User: The target is a DUF86 domain-containing protein from Bacteroidota.

Target sequence: MPPKEVLKYILDIESLIKELENVISLHAGDYTKFSSNFMAVRTVERDLEIIGEAVRKLKEIDPHLKISGYKQIIGLRNMIVHAYDSIDPTTLWRILLKDIPVLKEEIKEIKK

Starting binder sequence: SAEEEERRLFEEFMEEVKRIYHRAKREARSEDDFDRMYERAFDEALARYERRREEFLERVRRAAQ

Predicted complex (target, then binder):
Amino acid sequence: MPPKEVLKYILDIESLIKELENVISLHAGDYTKFSSNFMAVRTVERDLEIIGEAVRKLKEIDPHLKISGYKQIIGLRNMIVHAYDSIDPTTLWRILLKDIPVLKEEIKEIKK
Amino acid sequence: SAEEEERRLFEEFMEEVKRIYHRAKREARSEDDFDRMYERAFDEALARYERRREEFLERVRRAAQ
Repeated sequence: MPPKEVLKYILDIESLIKELENVISLHAGDYTKFSSNFMAVRTVERDLEIIGEAVRKLKEIDPHLKISGYKQIIGLRNMIVHAYDSIDPTTLWRILLKDIPVLKEEIKEIKK
Repeated sequence: SAEEEERRLFEEFMEEVKRIYHRAKREARSEDDFDRMYERAFDEALARYERRREEFLERVRRAAQ
């Protein structure tokens, strides 16, 4: 059983991943539909920012946690925080399809 | 319907991404090796999915003419 502080971030990340999966499902993998829906893009930006901060906190608490895509996810959070305008939706879409599934699987392992 | 088949193609791609992750995790010799294996295989699968999706949509467009 992971420590309570670690478990809190794990559960937050899981909840946000479920929301992101719903956004992906609503668009049926259609990038054009996703990228033209500014509310979906903003939701994804906000969720990925929160996930990135949670991952950063997890690595601060326990640097030995195995989170394979953490540099990409934290890097995206930094880009979102420092961007004057919104992030290129292509970048968001790639993170959703490539890095979020990895995070989901590895978060399951940490909960064990 | 066409929407259902497009969704099925996407879902098949995402299931393939899961298999790619597990294979890379099993076979990789290091974290750097995992990153390279996963990214390469992901990009190949994405390109294949995008071609299949475009070919499907083209068939739908032709059928509607």

Advisor: All structures and outcomes here are computed predictions, unchecked by experiment.

User: Is binding better after R7Q, or not?

Advisor: Not better; it's predicted to be far worse. Arg7, in the binder's first helix, hydrogen-bonds to the target's Ser25, including its backbone. The shorter glutamine may lack that reach, though the mutant has no reliable placement to inspect.

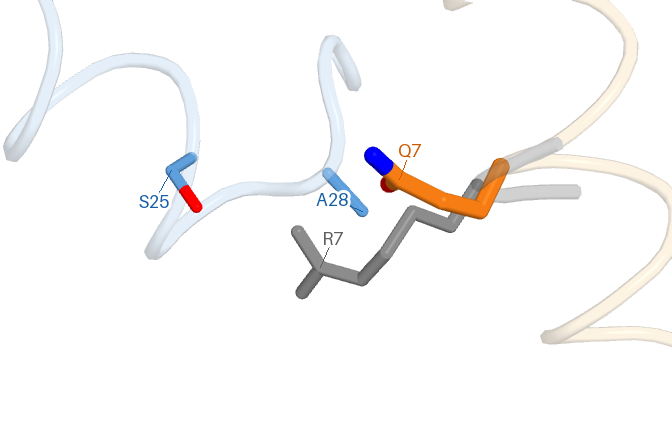
R7Q near target Ser25 and Ala28, with the old side chain gray, the new one orange and target residues blue. In every panel, a dashed line is a polar contact in that particular model; the text goes by what most predictions agree on, which may be fewer bonds.

User: Suppose Y21K and F34N were present. Would this become a poorer binder?

Advisor: Yes, a far poorer one in the prediction. Tyr21, in the first helix, rests against the target's Val102 and Glu105 and hydrogen-bonds to Glu106. Phe34, in the second, touches target Ser68. With both rings gone, no trustworthy complex emerges, and either mutation could be responsible.

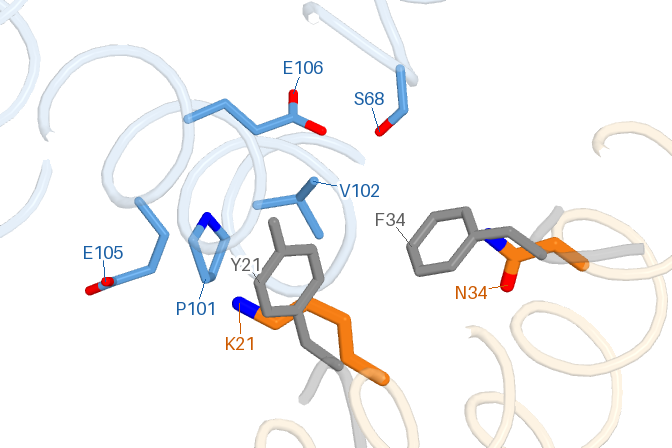
Y21K and F34N near target Ser68, Val102, Glu105 and Glu106.

User: Would Y21R be a step backward?

Advisor: No, a predicted step forward, and it becomes the template. Arginine keeps tyrosine's packing against the target's Val102 and Glu105 and trades the Glu106 hydrogen bond for a salt bridge to Glu105. Binder His22 gains a hydrogen bond to Glu105, while binder Lys25 lets go of Ser68 and Glu106. A long, positive side chain plausibly suits this partly greasy, partly acidic patch.

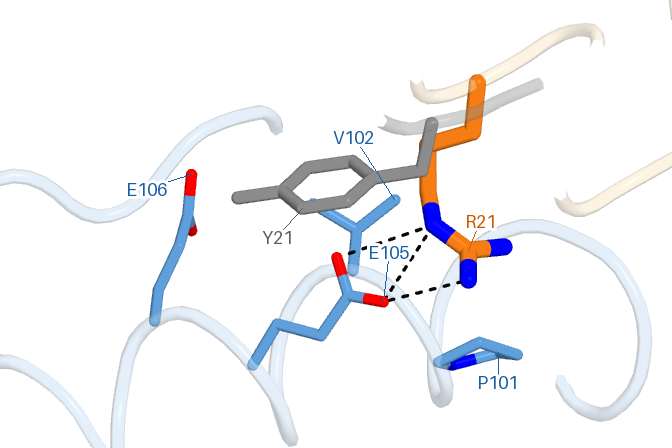
Y21R near target Val102, Glu105 and Glu106.

User: Can I order F42V without worrying about losing binding?

Advisor: No, predicted binding drops sharply. Phe42, in the second helix, lies against the target's Arg94, Leu97 and Lys98. Valine is probably too small to cover them, although the mutant's position is uncertain.

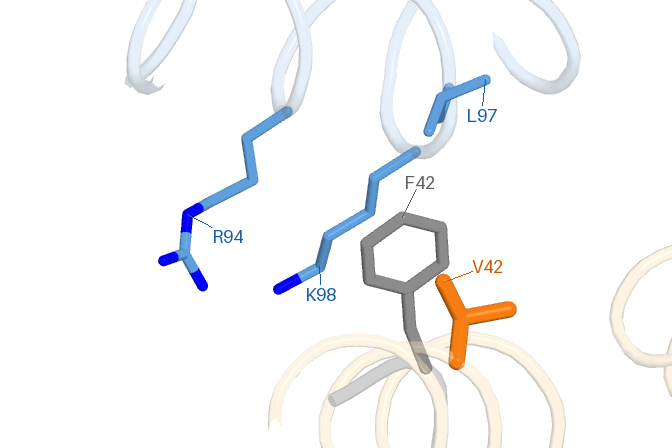
F42V near target Arg94, Leu97 and Lys98.

User: Should E39Q be avoided?

Advisor: Yes, modelled binding falls steeply. Glu39, in the second helix, forms a salt bridge with the target's Arg94 and leans on Lys98. Glutamine keeps the Lys98 contact but loses the bridge. Their shapes are so similar that the charge appears to be what matters.

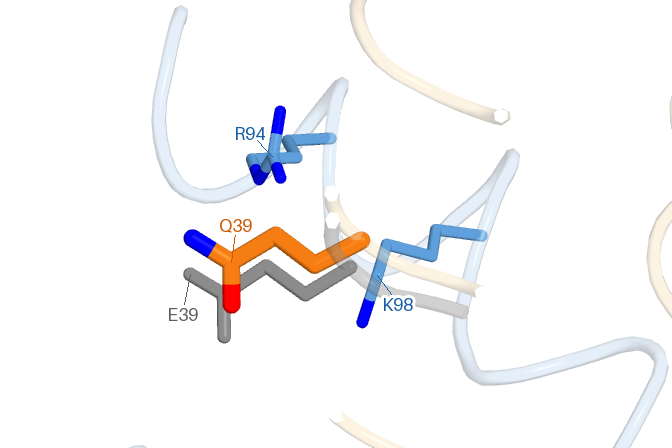
E39Q near target Arg94 and Lys98.

User: Is binding better after F10W with R21Q, or not?

Advisor: Not better; the prediction is worse. In the first helix, Trp10 covers the same target residues as Phe10: Ile24, Ala28, Gly29 and Leu97. Gln21 still touches target Val102 and hydrogen-bonds to its backbone and to Glu105, but the salt bridge goes. Binder Lys25 regains Glu106, while binder Met14 loses Leu97. The bulkier ring might displace Met14, but the two mutations can't be separated.

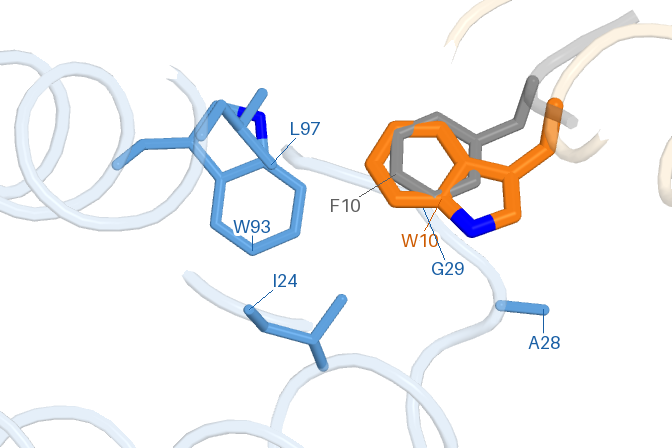
F10W near target Ile24, Ala28, Gly29 and Leu97.

User: Suppose E6N and F13L were present. Would binding be poorer?

Advisor: No, it's expected to be about as good as before, and the template stays. Both sit in the first helix. Asn6 removes a negative charge near the target's Asp30 but makes little contact itself. Residue 13 only grazes target Leu97, whether phenylalanine or leucine.

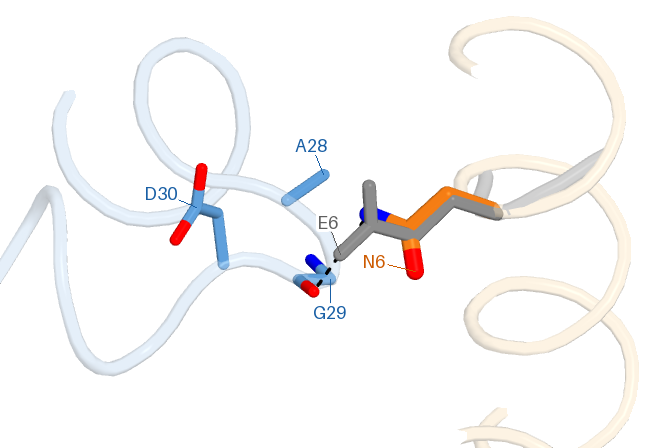
E6N near target Ala28, Gly29 and Asp30.

User: Would F10V with E39A be a step backward?

Advisor: Yes, predicted binding worsens greatly. Val10 reaches only the target's Gly29, giving up Ile24, Ala28 and Leu97. Ala39 loses the bridge to target Arg94 and hardly meets Lys98. Both losses look costly, though their shares are unknown.

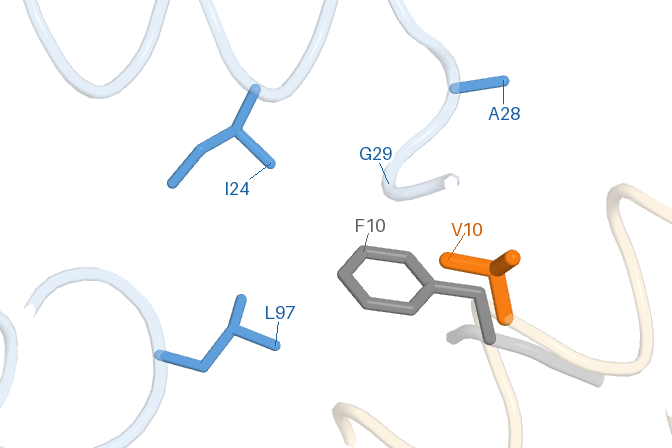
F10V near target Ile24, Ala28, Gly29 and Leu97.

User: Can I order E39Y without risking binding?

Advisor: No, expect a large drop, with no dependable docking. Tyrosine can't replace glutamate's salt bridge to the target's Arg94, so bulk seems no substitute for charge.

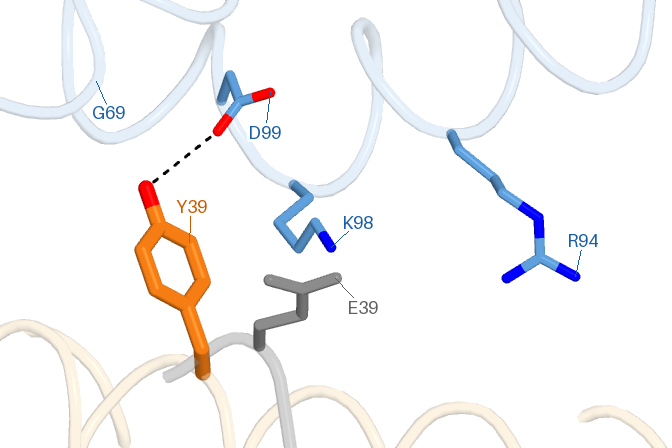
E39Y near target Arg94 and Lys98.

User: Should R21L be avoided?

Advisor: No, it boosts predicted binding and becomes the template. Leucine gives up the salt bridge to the target's Glu105 but still nestles against that residue and Val102, and adds Pro101. This suggests that a close nonpolar fit is worth more here than charge pairing.

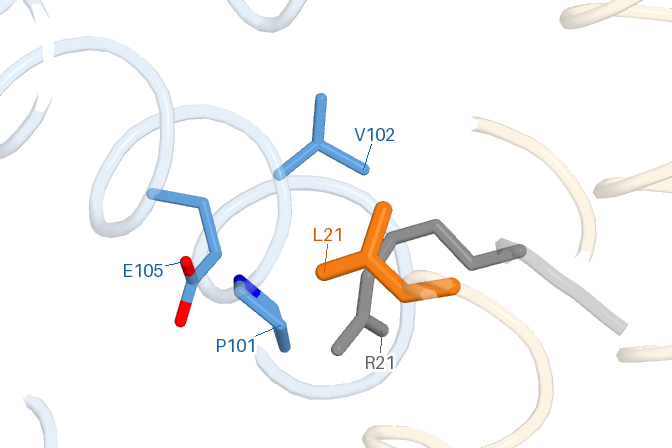
R21L near target Pro101, Val102 and Glu105.

User: Is binding better after F13M with F34M, or not?

Advisor: Not better; it's computed to be worse. Met13, like Phe13, just brushes the target's Leu97. Phe34 rests on target Val102 in this template, whereas Met34 holds no lasting contact. That loss is the likelier cause, even though binder Glu39 gains a bridge to Lys98 and binder Phe42 picks up Arg94.

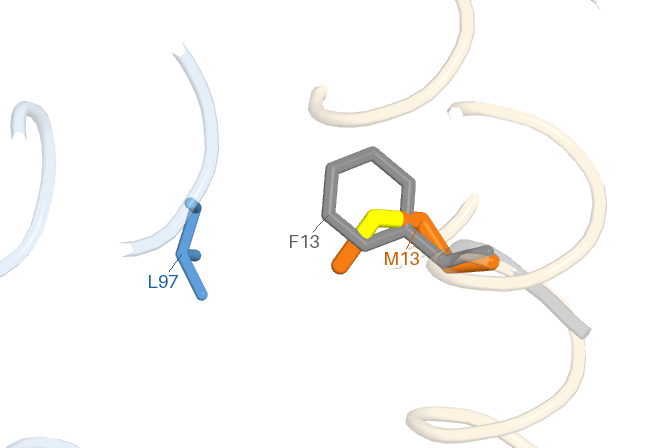
F13M near target Leu97.

User: Suppose F34D and F42Y were present. Would the binder be poorer?

Advisor: Yes, much poorer in the prediction, with no credible bound arrangement. Aspartate puts a charge where Phe34 meets the target's greasy Val102, and tyrosine adds a hydroxyl to the ring lying on target Leu97 and Lys98. Either could spoil nonpolar packing.

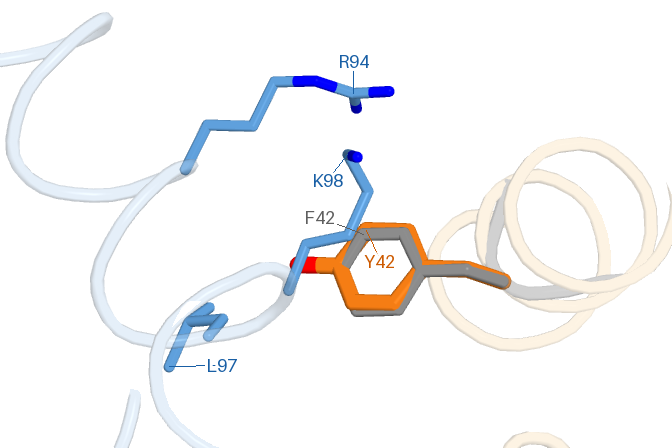
F42Y, laid onto the earlier design's pose, near target Arg94, Leu97 and Lys98.

User: Would F34L with D43N be a step backward?

Advisor: Yes, modelled binding worsens. Leu34 doesn't hold the target's Val102, and binder Leu21 slips off Pro101. In the second helix, Asn43 turns aspartate's salt bridge with target Arg94 into a hydrogen bond, while binder Glu39 gains a bridge to Lys98. Losing the Phe34 ring is again a suspect, but it isn't isolated.

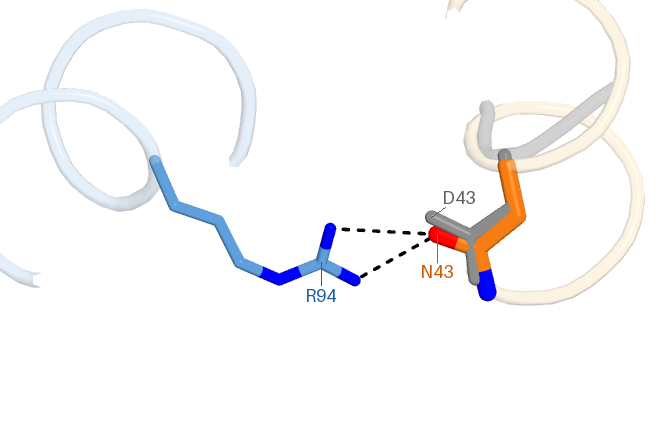
D43N near target Arg94.

User: Can I order F10Y without worrying about binding?

Advisor: No, binding is predicted to fall a long way, and no convincing complex forms. Phe10 sits against the target's nonpolar Ile24, Ala28, Gly29 and Leu97. Tyrosine adds only a hydroxyl, which may find neither room nor a hydrogen-bond partner there.

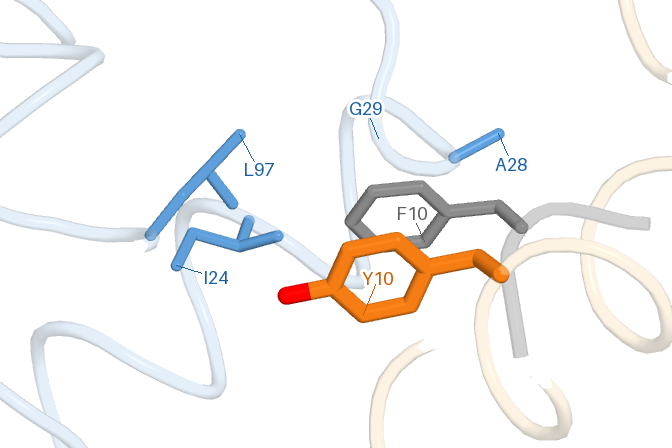
F10Y near target Ile24, Ala28, Gly29 and Leu97.

User: Should R53H be avoided?

Advisor: Not necessarily; it's predicted to be neutral, so the template keeps Arg53. Histidine loses this second-helix residue's salt bridge to the target's Asp30, while binder Glu31 gains one to target Lys71. Either the old bridge matters little or the new one compensates.

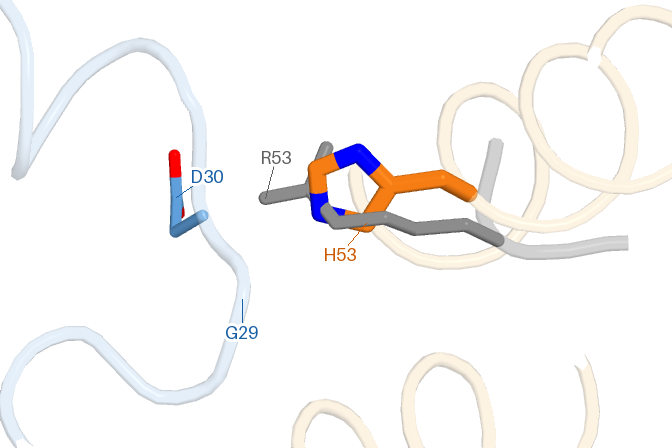
R53H near target Gly29 and Asp30.

User: Is binding better after E6Q with D43N, or not?

Advisor: Better, yes, by the prediction, and this becomes the template. Gln6 removes the like charge beside the target's Asp30 while making only faint contact. Asn43 hydrogen-bonds to target Arg94 in place of the salt bridge, and binder Phe42 settles against Arg94. Reduced repulsion may help, but E6N also removed that charge in a neutral mutant, and D43N appeared in a worse one. Neither mutation can take the credit alone.

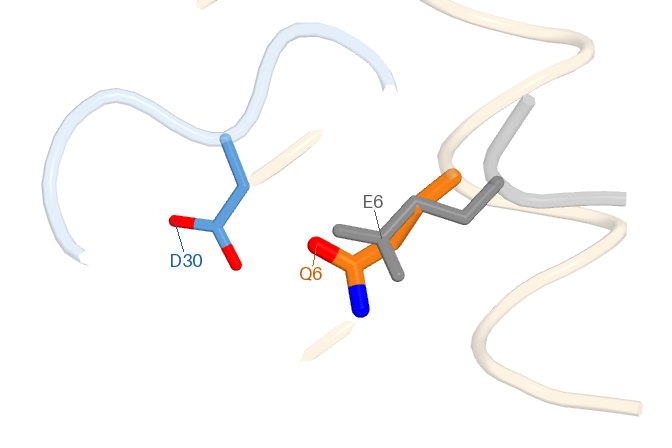
E6Q near target Asp30.

User: Suppose K25R and E39S were present. Would this be a poorer binder?

Advisor: Yes, a poorer one is predicted. Lys25, in the first helix, has no lasting target contact. Arg25 hydrogen-bonds to the target's Ser68 and bridges to Glu106, but approaches the positive Lys66, which binder Glu31 now pairs with. Ser39 hydrogen-bonds to target Lys98 but loses the Arg94 bridge. Binder Phe42 also leaves Arg94, and binder Tyr49 loses its hydrogen bond to the Gly29 backbone. The missing Glu39 charge would fit the earlier results, though Arg25 may contribute.

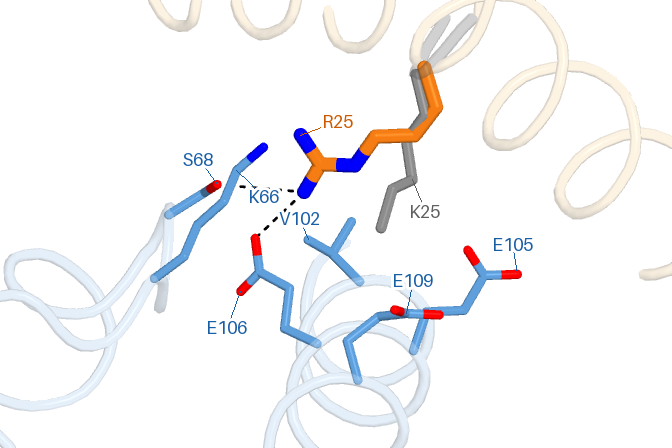
K25R near target Lys66, Ser68 and Glu106.

User: Which design is best overall, and what does this target want?

Advisor: The best carries E6Q, Y21L and D43N. It is predicted to bind far better than the start, with a confidently modelled interface.

Final sequence: SAEEEQRRLFEEFMEEVKRILHRAKREARSEDDFDRMYERAFNEALARYERRREEFLERVRRAAQ

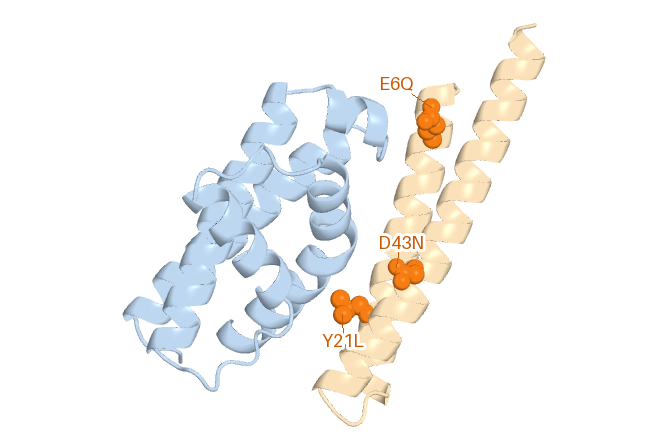
The final complex, with the target pale blue, the binder pale orange and side chains that differ from the start as orange spheres.

The predictions favor a nonpolar center: binder Phe10 against the target's Ile24, Ala28, Gly29 and Leu97, and binder Phe42 against Arg94, Leu97 and Lys98. At binder position 21 they prefer leucine on target Pro101, Val102 and Glu105, followed by arginine and then tyrosine. Phe34 on target Val102 looks worth keeping, though it only ever changes alongside another residue. Binder Met14 on Leu97 and Tyr38 on Lys98 and Val102 add packing, but are untested.

Among polar contacts, the predictions favor binder Arg7 reaching the target's Ser25 backbone and a negative Glu39 facing target Arg94. Neutral amides at binder positions 6 and 43 do well together, while positions 13 and 53 seem more forgiving. They argue against shrinking Phe10 or Phe42, adding a hydroxyl to Phe10, swapping Arg7 for glutamine, or removing the charge at 39.